The target is a thioredoxin-like fold domain-containing protein.

Target sequence: MDISVIKASLVNDFNGIKIGSDDAPKKIIEFMNLRCPYCKQWFEDSRTVLDQAVADGKVQRIIKLLDKDKISLQRGNVMHEYIRPDSDQALIQIQQAYDTQDIWGDFELEDVANYAENTLHFEQQANRELQQEIRNEAEQANIKFVPTVVIGEHIFDESIDEATLTSYLTE

Starting nanobody, numbered sequentially along its chain: QVQLVESGGGLVQPRGSLRLSCAASGFTSSILRTSWYRQAPGKEREMVSTIDFFDDETNYSDSVKGRFTISRDNAKNTVYLHMNSLKPEDTAVYYCNARRGFRNPWGQGTQVTVSS

Predicted complex (target, then binder):
Amino acid sequence: MDISVIKASLVNDFNGIKIGSDDAPKKIIEFMNLRCPYCKQWFEDSRTVLDQAVADGKVQRIIKLLDKDKISLQRGNVMHEYIRPDSDQALIQIQQAYDTQDIWGDFELEDVANYAENTLHFEQQANRELQQEIRNEAEQANIKFVPTVVIGEHIFDESIDEATLTSYLTE
Amino acid sequence: QVQLVESGGGLVQPRGSLRLSCAASGFTSSILRTSWYRQAPGKEREMVSTIDFFDDETNYSDSVKGRFTISRDNAKNTVYLHMNSLKPEDTAVYYCNARRGFRNPWGQGTQVTVSS
């Protein structure tokens, strides 16, 4: 990923799914799509380290579910409508969506919505304005790929090694 | 863990063809993308071609587009690079890389030499 074109100063820390305290000394901002297998890998690989950093009050996670036009990612855009952006349950829902990604990830779009409602028992949320804000933010910041993760001046994707991630969380 | 072994390199005449193989072993279901890179003596390693496993989308560097084709055989856990219309400037060690997340292993490389 060519991070030299990303304008981190245009990435905000107030839109998205917030996990942890607004007063945490660091914010980790995670642009993700629920159909992206690289985003699933990031979510799973980083889980223990980030959960501990949040519990210790060191970081607030801000997850930005980014709608993508790429045909292979459009199923994620549908699933984003079912994540509660203002609930402690958001991480549980995201995990459930990733755990079942291989099932719904190739469905027709209507069937993705049906799966979310009838199998996962998710409720459709009024997320359209938030989704548009996140899409506009990513465009302005020149964020073209998911996952794109920002903490302070550091910008990376799922291929970061764990020691480097831990360093960024504690510096 | 995932291990990668390249094979199929050798000496070839200009305008000739070769097929390189990248055989994966271990936890191969964790691989999200396989890429071919090459490195000529005294030069930096450069991307040649990629294949994304979730949608089979392929990409090529401008220097090889139209001449090289990447493909995969899931039953054999192998990704191929079909190289046609070879030129002396294609002479390099060719490496494959598996993108998996935190750990992204490389093979040890296979030499391709196109005589001038």

All structures and changes in binding described here come from prediction, not experiment.

What does Arg33→Gly/Phe54→Trp/Asn97→His do to the starting nanobody? Predicted affinity is about the same, so the starting design stays. In CDR1, Gly33 gives up arginine's hydrogen bond and packing with target Tyr38. In CDR2, the larger Trp54 adds target Arg35 and Leu73 to phenylalanine's contacts with Pro37 and Ser72. Position 97 in CDR3 makes no lasting contact either way.

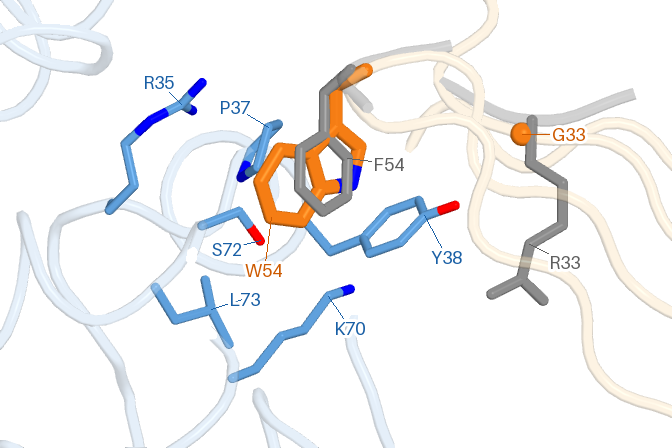
Phe54→Trp/Arg33→Gly near target Pro37, Tyr38 and Ser72, with old side chains gray, new ones orange and target residues blue. Dashes in these pictures mark polar contacts in a single prediction; the text goes by what most predictions agree on, which may be fewer bonds.

How does the starting design respond to Leu32→Ile/Phe54→Asp/Gly101→Leu? Predicted affinity is far lower, and no reliable binding pose emerges. Leu32 normally rests against target Pro37, Tyr38 and Gln41, and Phe54 also covers Pro37. A charged aspartate probably suits that nonpolar ring poorly, though either other mutation could contribute.

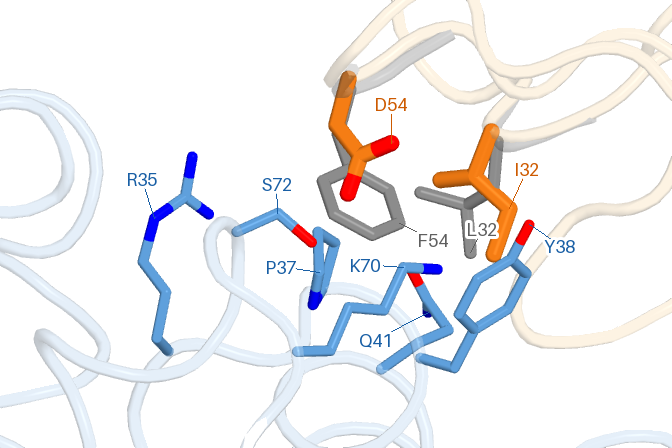
Phe54→Asp/Leu32→Ile beside target Pro37, Tyr38 and Gln41.

What happens with just Arg33→Gly/Phe54→Trp? Predicted affinity is higher, making this the best design so far. Trp54 again spreads across target Arg35, Pro37, Ser72 and Leu73. Binder Glu57 gains packing on target Lys70 and binder Asn104 hydrogen-bonds to Ser159, while binder Arg99 loses its salt bridge to Asp157. The first design differs only by His97, which apparently offsets the gain here for reasons the contacts do not reveal.

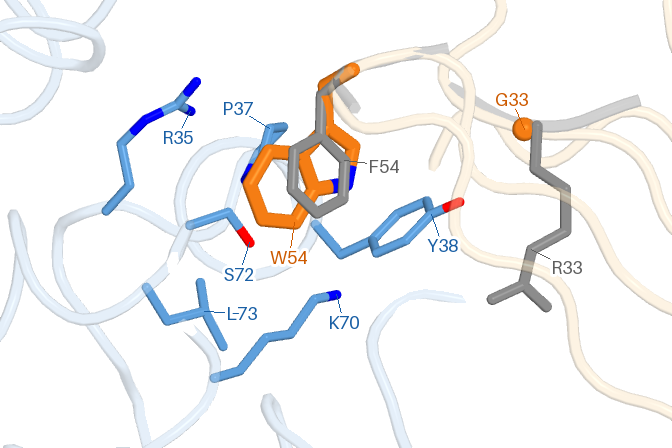
Phe54→Trp/Arg33→Gly with target Arg35, Pro37, Tyr38 and Leu73.

Starting from there, what comes of Ser29→Asp/Trp54→Phe/Asn104→Ser? The design has higher predicted affinity and becomes the best so far. Phe54 gives up target Arg35 but keeps Pro37, Ser72 and Leu73. Ser104 only brushes target Ser159, and position 29 has no stable contact before or after. Binder Arg99 regains its salt bridge to target Asp157, which may outweigh the losses, but no single mutation can be credited.

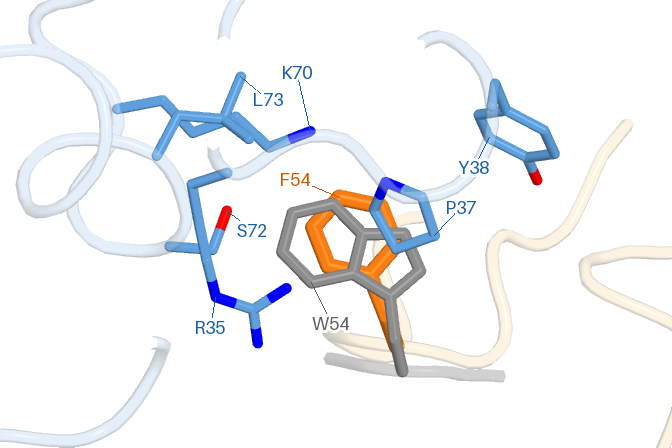
Trp54→Phe beside target Arg35, Pro37, Ser72 and Leu73.

How does this design take Leu32→Phe/Gly33→Ser/Arg99→Ser? Predicted affinity falls sharply, and the nanobody cannot be placed with confidence. Serine is too short and lacks the charge to replace Arg99, which packs on target Tyr38 and forms salt bridges with Asp157 and Glu158. Phenylalanine might also crowd the space Leu32 occupies beside that tyrosine.

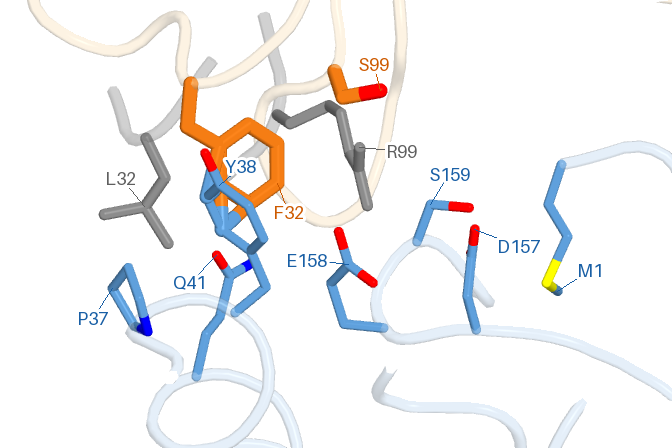
Leu32→Phe/Arg99→Ser near target Tyr38, Asp157 and Glu158.

What is the effect of Phe54→Tyr/Phe102→Leu on the best design so far? Much lower predicted affinity, with no dependable pose. In CDR3, Phe102 nestles among target Trp42, Asp45, Ser46, Ile160, Glu162 and Leu165. Leucine is hydrophobic too, but may fill this site less well than a flat ring. The hydroxyl added at position 54 could also matter.

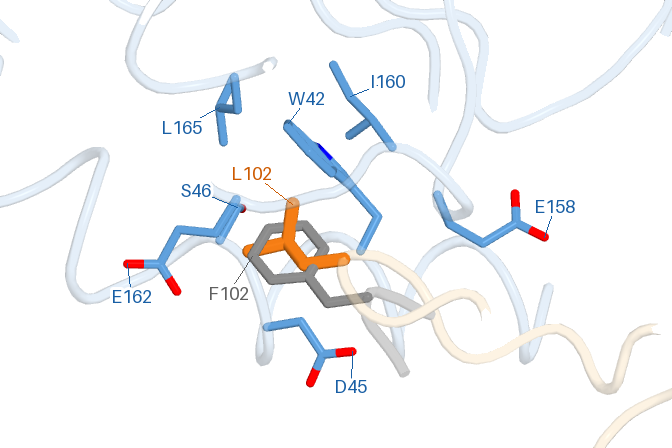
Phe102→Leu among target Trp42, Ile160 and Leu165.

How does Gly101→Asp/Phe102→Tyr compare? Its predicted affinity is far lower, and its placement is uncertain. Gly101 lightly touches target Gln41, Asp45, Glu158 and Ser159, so aspartate would bring negative charge near two acids. Tyrosine keeps the ring at 102 but adds a hydroxyl that the site may not accommodate.

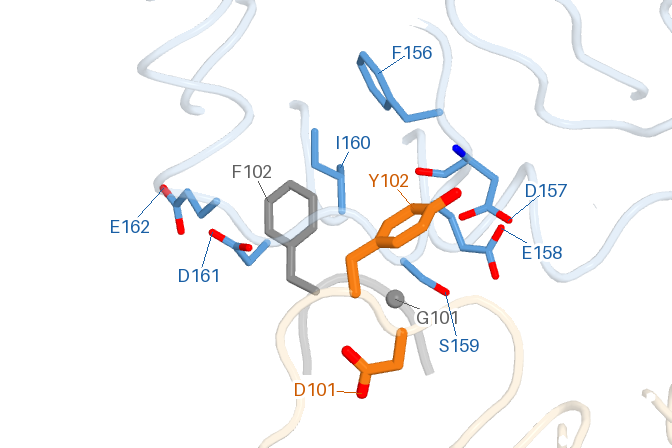
Phe102→Tyr/Gly101→Asp alongside target Asp157, Glu158 and Ile160.

What about Arg100→Leu/Gly101→Lys? Predicted affinity drops steeply, leaving no trustworthy pose. Binder Arg100 only grazes target Gln41 and Asp45, so lost contacts explain little. Although lysine would complement the nearby acids, the loop may need glycine's small size or backbone flexibility at 101.

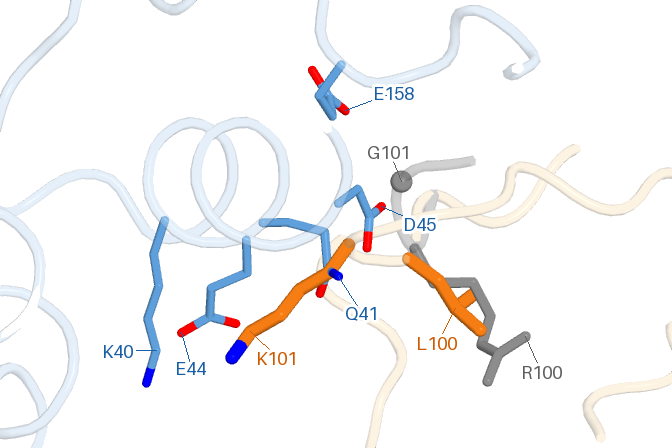
Gly101→Lys/Arg100→Leu near target Gln41, Asp45 and Glu158.

Where does Asp55→Gln/Phe102→Tyr lead? To far lower predicted affinity and an unresolved binding mode. In CDR2, Asp55 forms a salt bridge with target Lys70 and a hydrogen bond with Ser72, and neutral glutamine cannot preserve the charge pairing. Tyr102 is again suspect, though it is never tested alone.

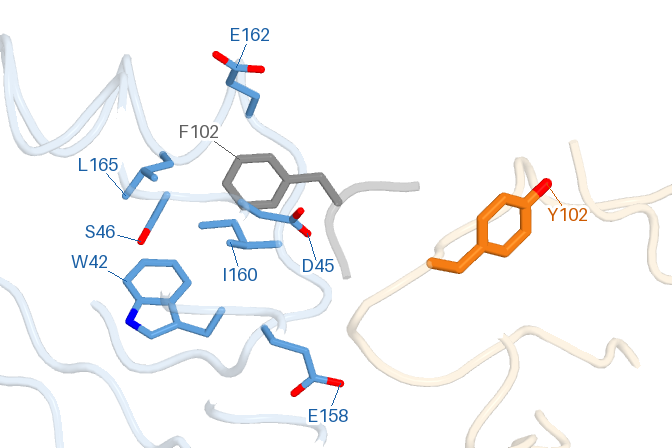
Phe102→Tyr among target Trp42, Asp45, Ile160 and Leu165.

What follows from Asp52→Ser/Gly101→Lys? Predicted affinity is much lower, and no convincing complex forms in the model. Binder Asp52 hydrogen-bonds to target Tyr38, packs against it and pairs with Lys70. Serine removes that charge, while Lys101 may again crowd or strain CDR3.

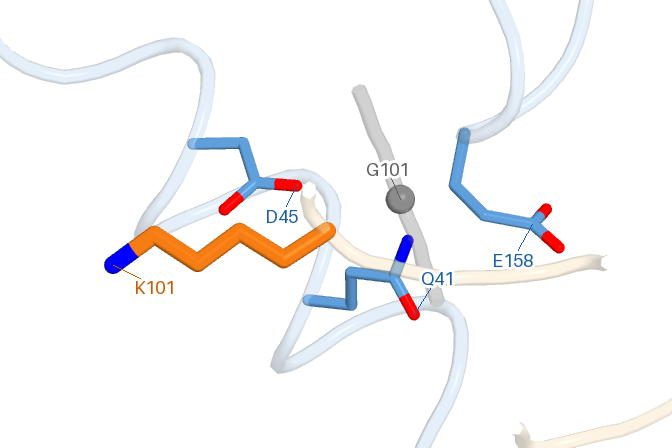
Gly101→Lys beside target Gln41, Asp45 and Glu158.

How does the best design so far fare with Phe54→Trp/Asn97→His? Predicted affinity is higher, and both mutations are carried forward. Trp54 now packs on target Pro37 and Tyr38 and hydrogen-bonds to Ser72, something phenylalanine's ring cannot do. Its predecessor's Leu73 contact goes, as does binder Leu32's backbone hydrogen bond to Tyr38, and His97 just grazes target Ser159. Both mutations also appear in the first design, so their value seems to depend on the surrounding sequence.

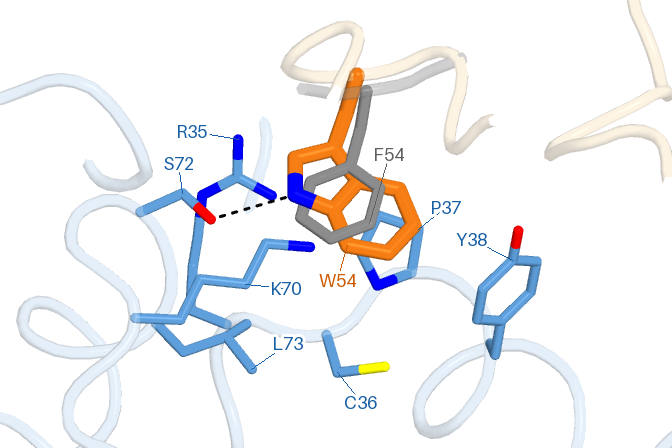
Phe54→Trp with target Pro37, Tyr38 and Ser72.

Applied to this design, what does Leu32→Val/Ile51→Leu do? Predicted affinity is essentially unchanged, and neither mutation is kept. Val32 preserves leucine's packing on target Pro37, Tyr38 and Gln41, suggesting that a smaller aliphatic side chain suffices. Position 51 still only skims Tyr38. New backbone hydrogen bonds from binder Ser30 and Gly101 to target Gln41 bring no clear net gain.

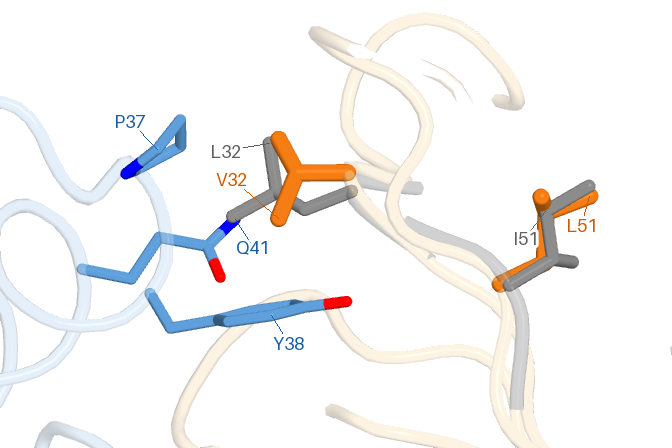
Leu32→Val/Ile51→Leu near target Pro37, Tyr38 and Gln41.

What results from Leu32→Asp/Gly33→Glu/Arg99→His? The design has far lower predicted affinity and no well-defined pose. It places two acids by target Pro37 and Tyr38, where aliphatic packing had served. Histidine, shorter than arginine and mostly neutral, is also unlikely to hold target Asp157 and Glu158.

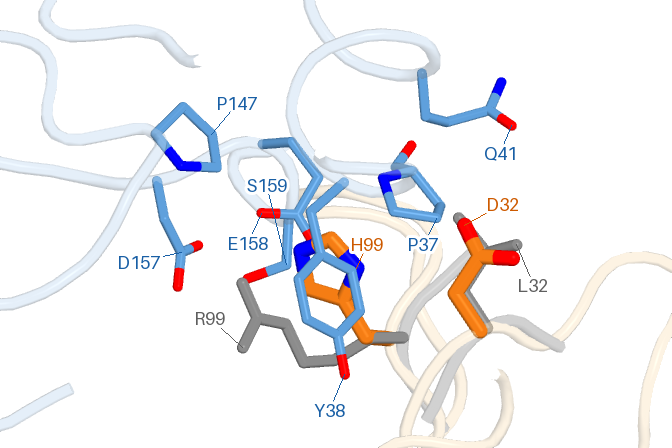
Arg99→His/Leu32→Asp with target Pro37, Tyr38, Asp157 and Glu158.

How does Glu57→Lys/Arg99→Gly/Phe102→Ile turn out? Predicted affinity is much lower, with the pose left in doubt. Lys57 puts a positive charge where glutamate paired with target Lys70, Gly99 removes the side chain that held Asp157 and Glu158, and Ile102 takes the ring away from Trp42. Any of these could be responsible.

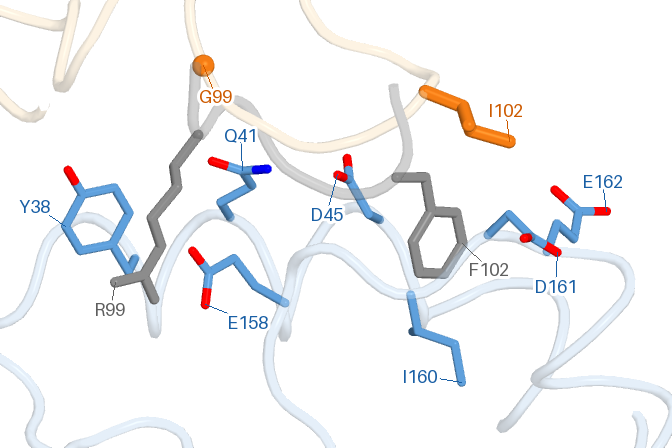
Phe102→Ile/Arg99→Gly near target Tyr38, Glu158 and Ile160.

And what of Arg99→Glu/Phe102→Leu/Ser104→Pro? Predicted affinity falls a long way, and the model settles on no firm pose. Glu99 would likely repel target Asp157 and Glu158, while Leu102 again removes the aromatic ring. Proline may also distort the loop where Ser104 packs on target Ser159.

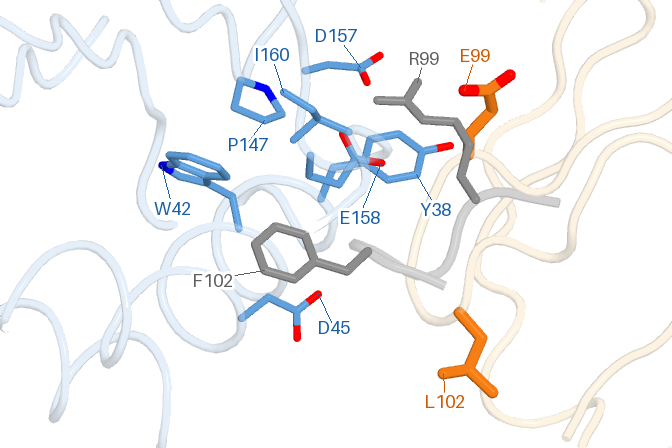
Phe102→Leu/Arg99→Glu near target Trp42, Asp157 and Glu158.

What does Gly33→Ala/Arg99→Asn do to the best design so far? Predicted affinity is far lower, although a pose persists. Both new residues pack on target Tyr38, but Asn99 offers only a hydrogen bond to Glu158 in place of arginine's salt bridges. Binder Asp52 also loses its salt bridge to Lys70, and binder Tyr37 its hydrogen bond to the backbone of target Met1. Trp54 trades its Ser72 hydrogen bond for wider packing. The added packing apparently cannot replace the lost polar interactions.

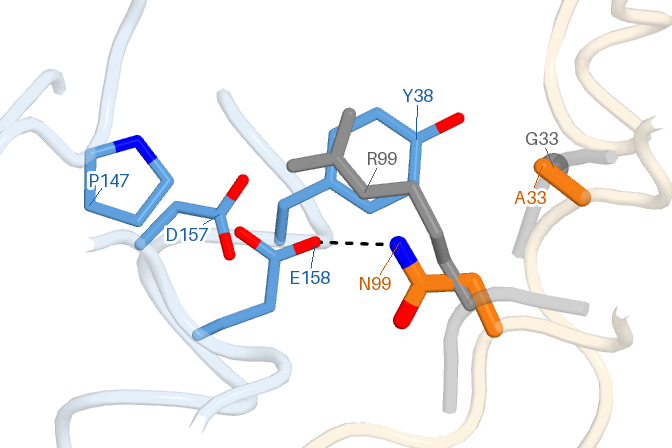
Arg99→Asn/Gly33→Ala beside target Tyr38, Asp157 and Glu158.

How does Asp52→Glu/Gly101→Ser/Ser104→Asn perform? Predicted affinity is much lower, and the binding position is unclear. Glu52 keeps the charge, but its extra length may misalign it with target Tyr38 and Lys70. Ser101 replaces the loop's glycine. Asn104 is compatible with a pose in earlier designs, making the other two likelier causes.

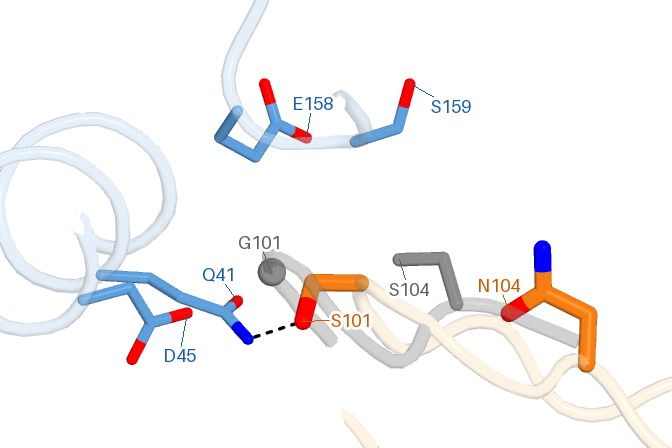
Gly101→Ser/Ser104→Asn near target Gln41, Glu158 and Ser159.

What is the outcome of Gly33→Val/Trp54→Tyr/Phe102→His? Far lower predicted affinity, without a credible pose. Val33 adds branched bulk beside target Tyr38, Tyr54 may miss tryptophan's hydrogen bond to Ser72, and His102 brings a smaller, polar ring to Trp42, Ile160 and Leu165. Their separate effects are unknown.

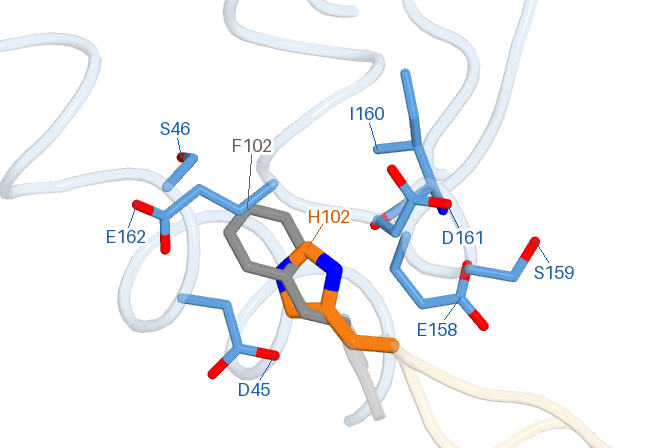
Phe102→His beside target Asp45, Ile160 and Glu162.

The best design overall carries Ser29→Asp/Arg33→Gly/Phe54→Trp/Asn97→His/Asn104→Ser. Its predicted affinity is far higher than the starting nanobody's, and its interface is modelled with confidence.

Final sequence: QVQLVESGGGLVQPRGSLRLSCAASGFTDSILGTSWYRQAPGKEREMVSTIDFWDDETNYSDSVKGRFTISRDNAKNTVYLHMNSLKPEDTAVYYCHARRGFRSPWGQGTQVTVSS

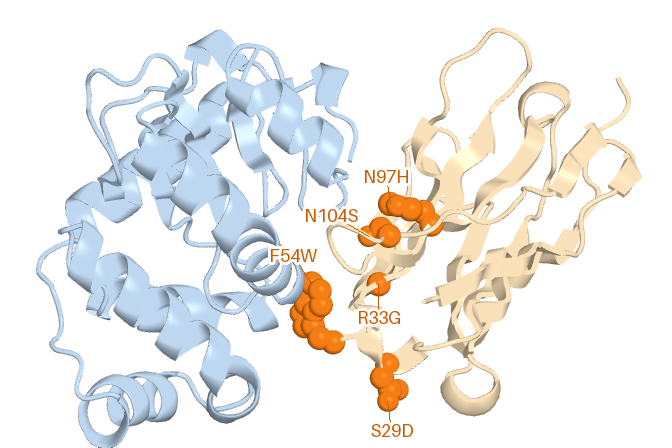
The whole final complex, with the target pale blue, the binder pale orange and side chains that differ from the start as orange spheres.

Against this target, the predictions favor a CDR3 with phenylalanine at 102, packed against target Trp42, Ile160 and Leu165 and hydrogen-bonded through its backbone to Asp45 and Glu158. They also favor arginine at 99, to pair with target Asp157 and Glu158, and glycine at 101. Every design replacing one of these three has far lower predicted affinity, although each also carries other mutations.

In CDR2, the predictions favor the acids Asp52, Asp55 and Glu57 around target Lys70, with tryptophan or phenylalanine at 54 against target Pro37. In CDR1, they favor leucine or valine at 32 and glycine at 33 beside target Tyr38. The changes they suggest avoiding are charges at 32 or 54, lost charge pairing with target Lys70, Asp157 or Glu158, any side chain at 101, and aliphatic or more polar substitutes for Phe102.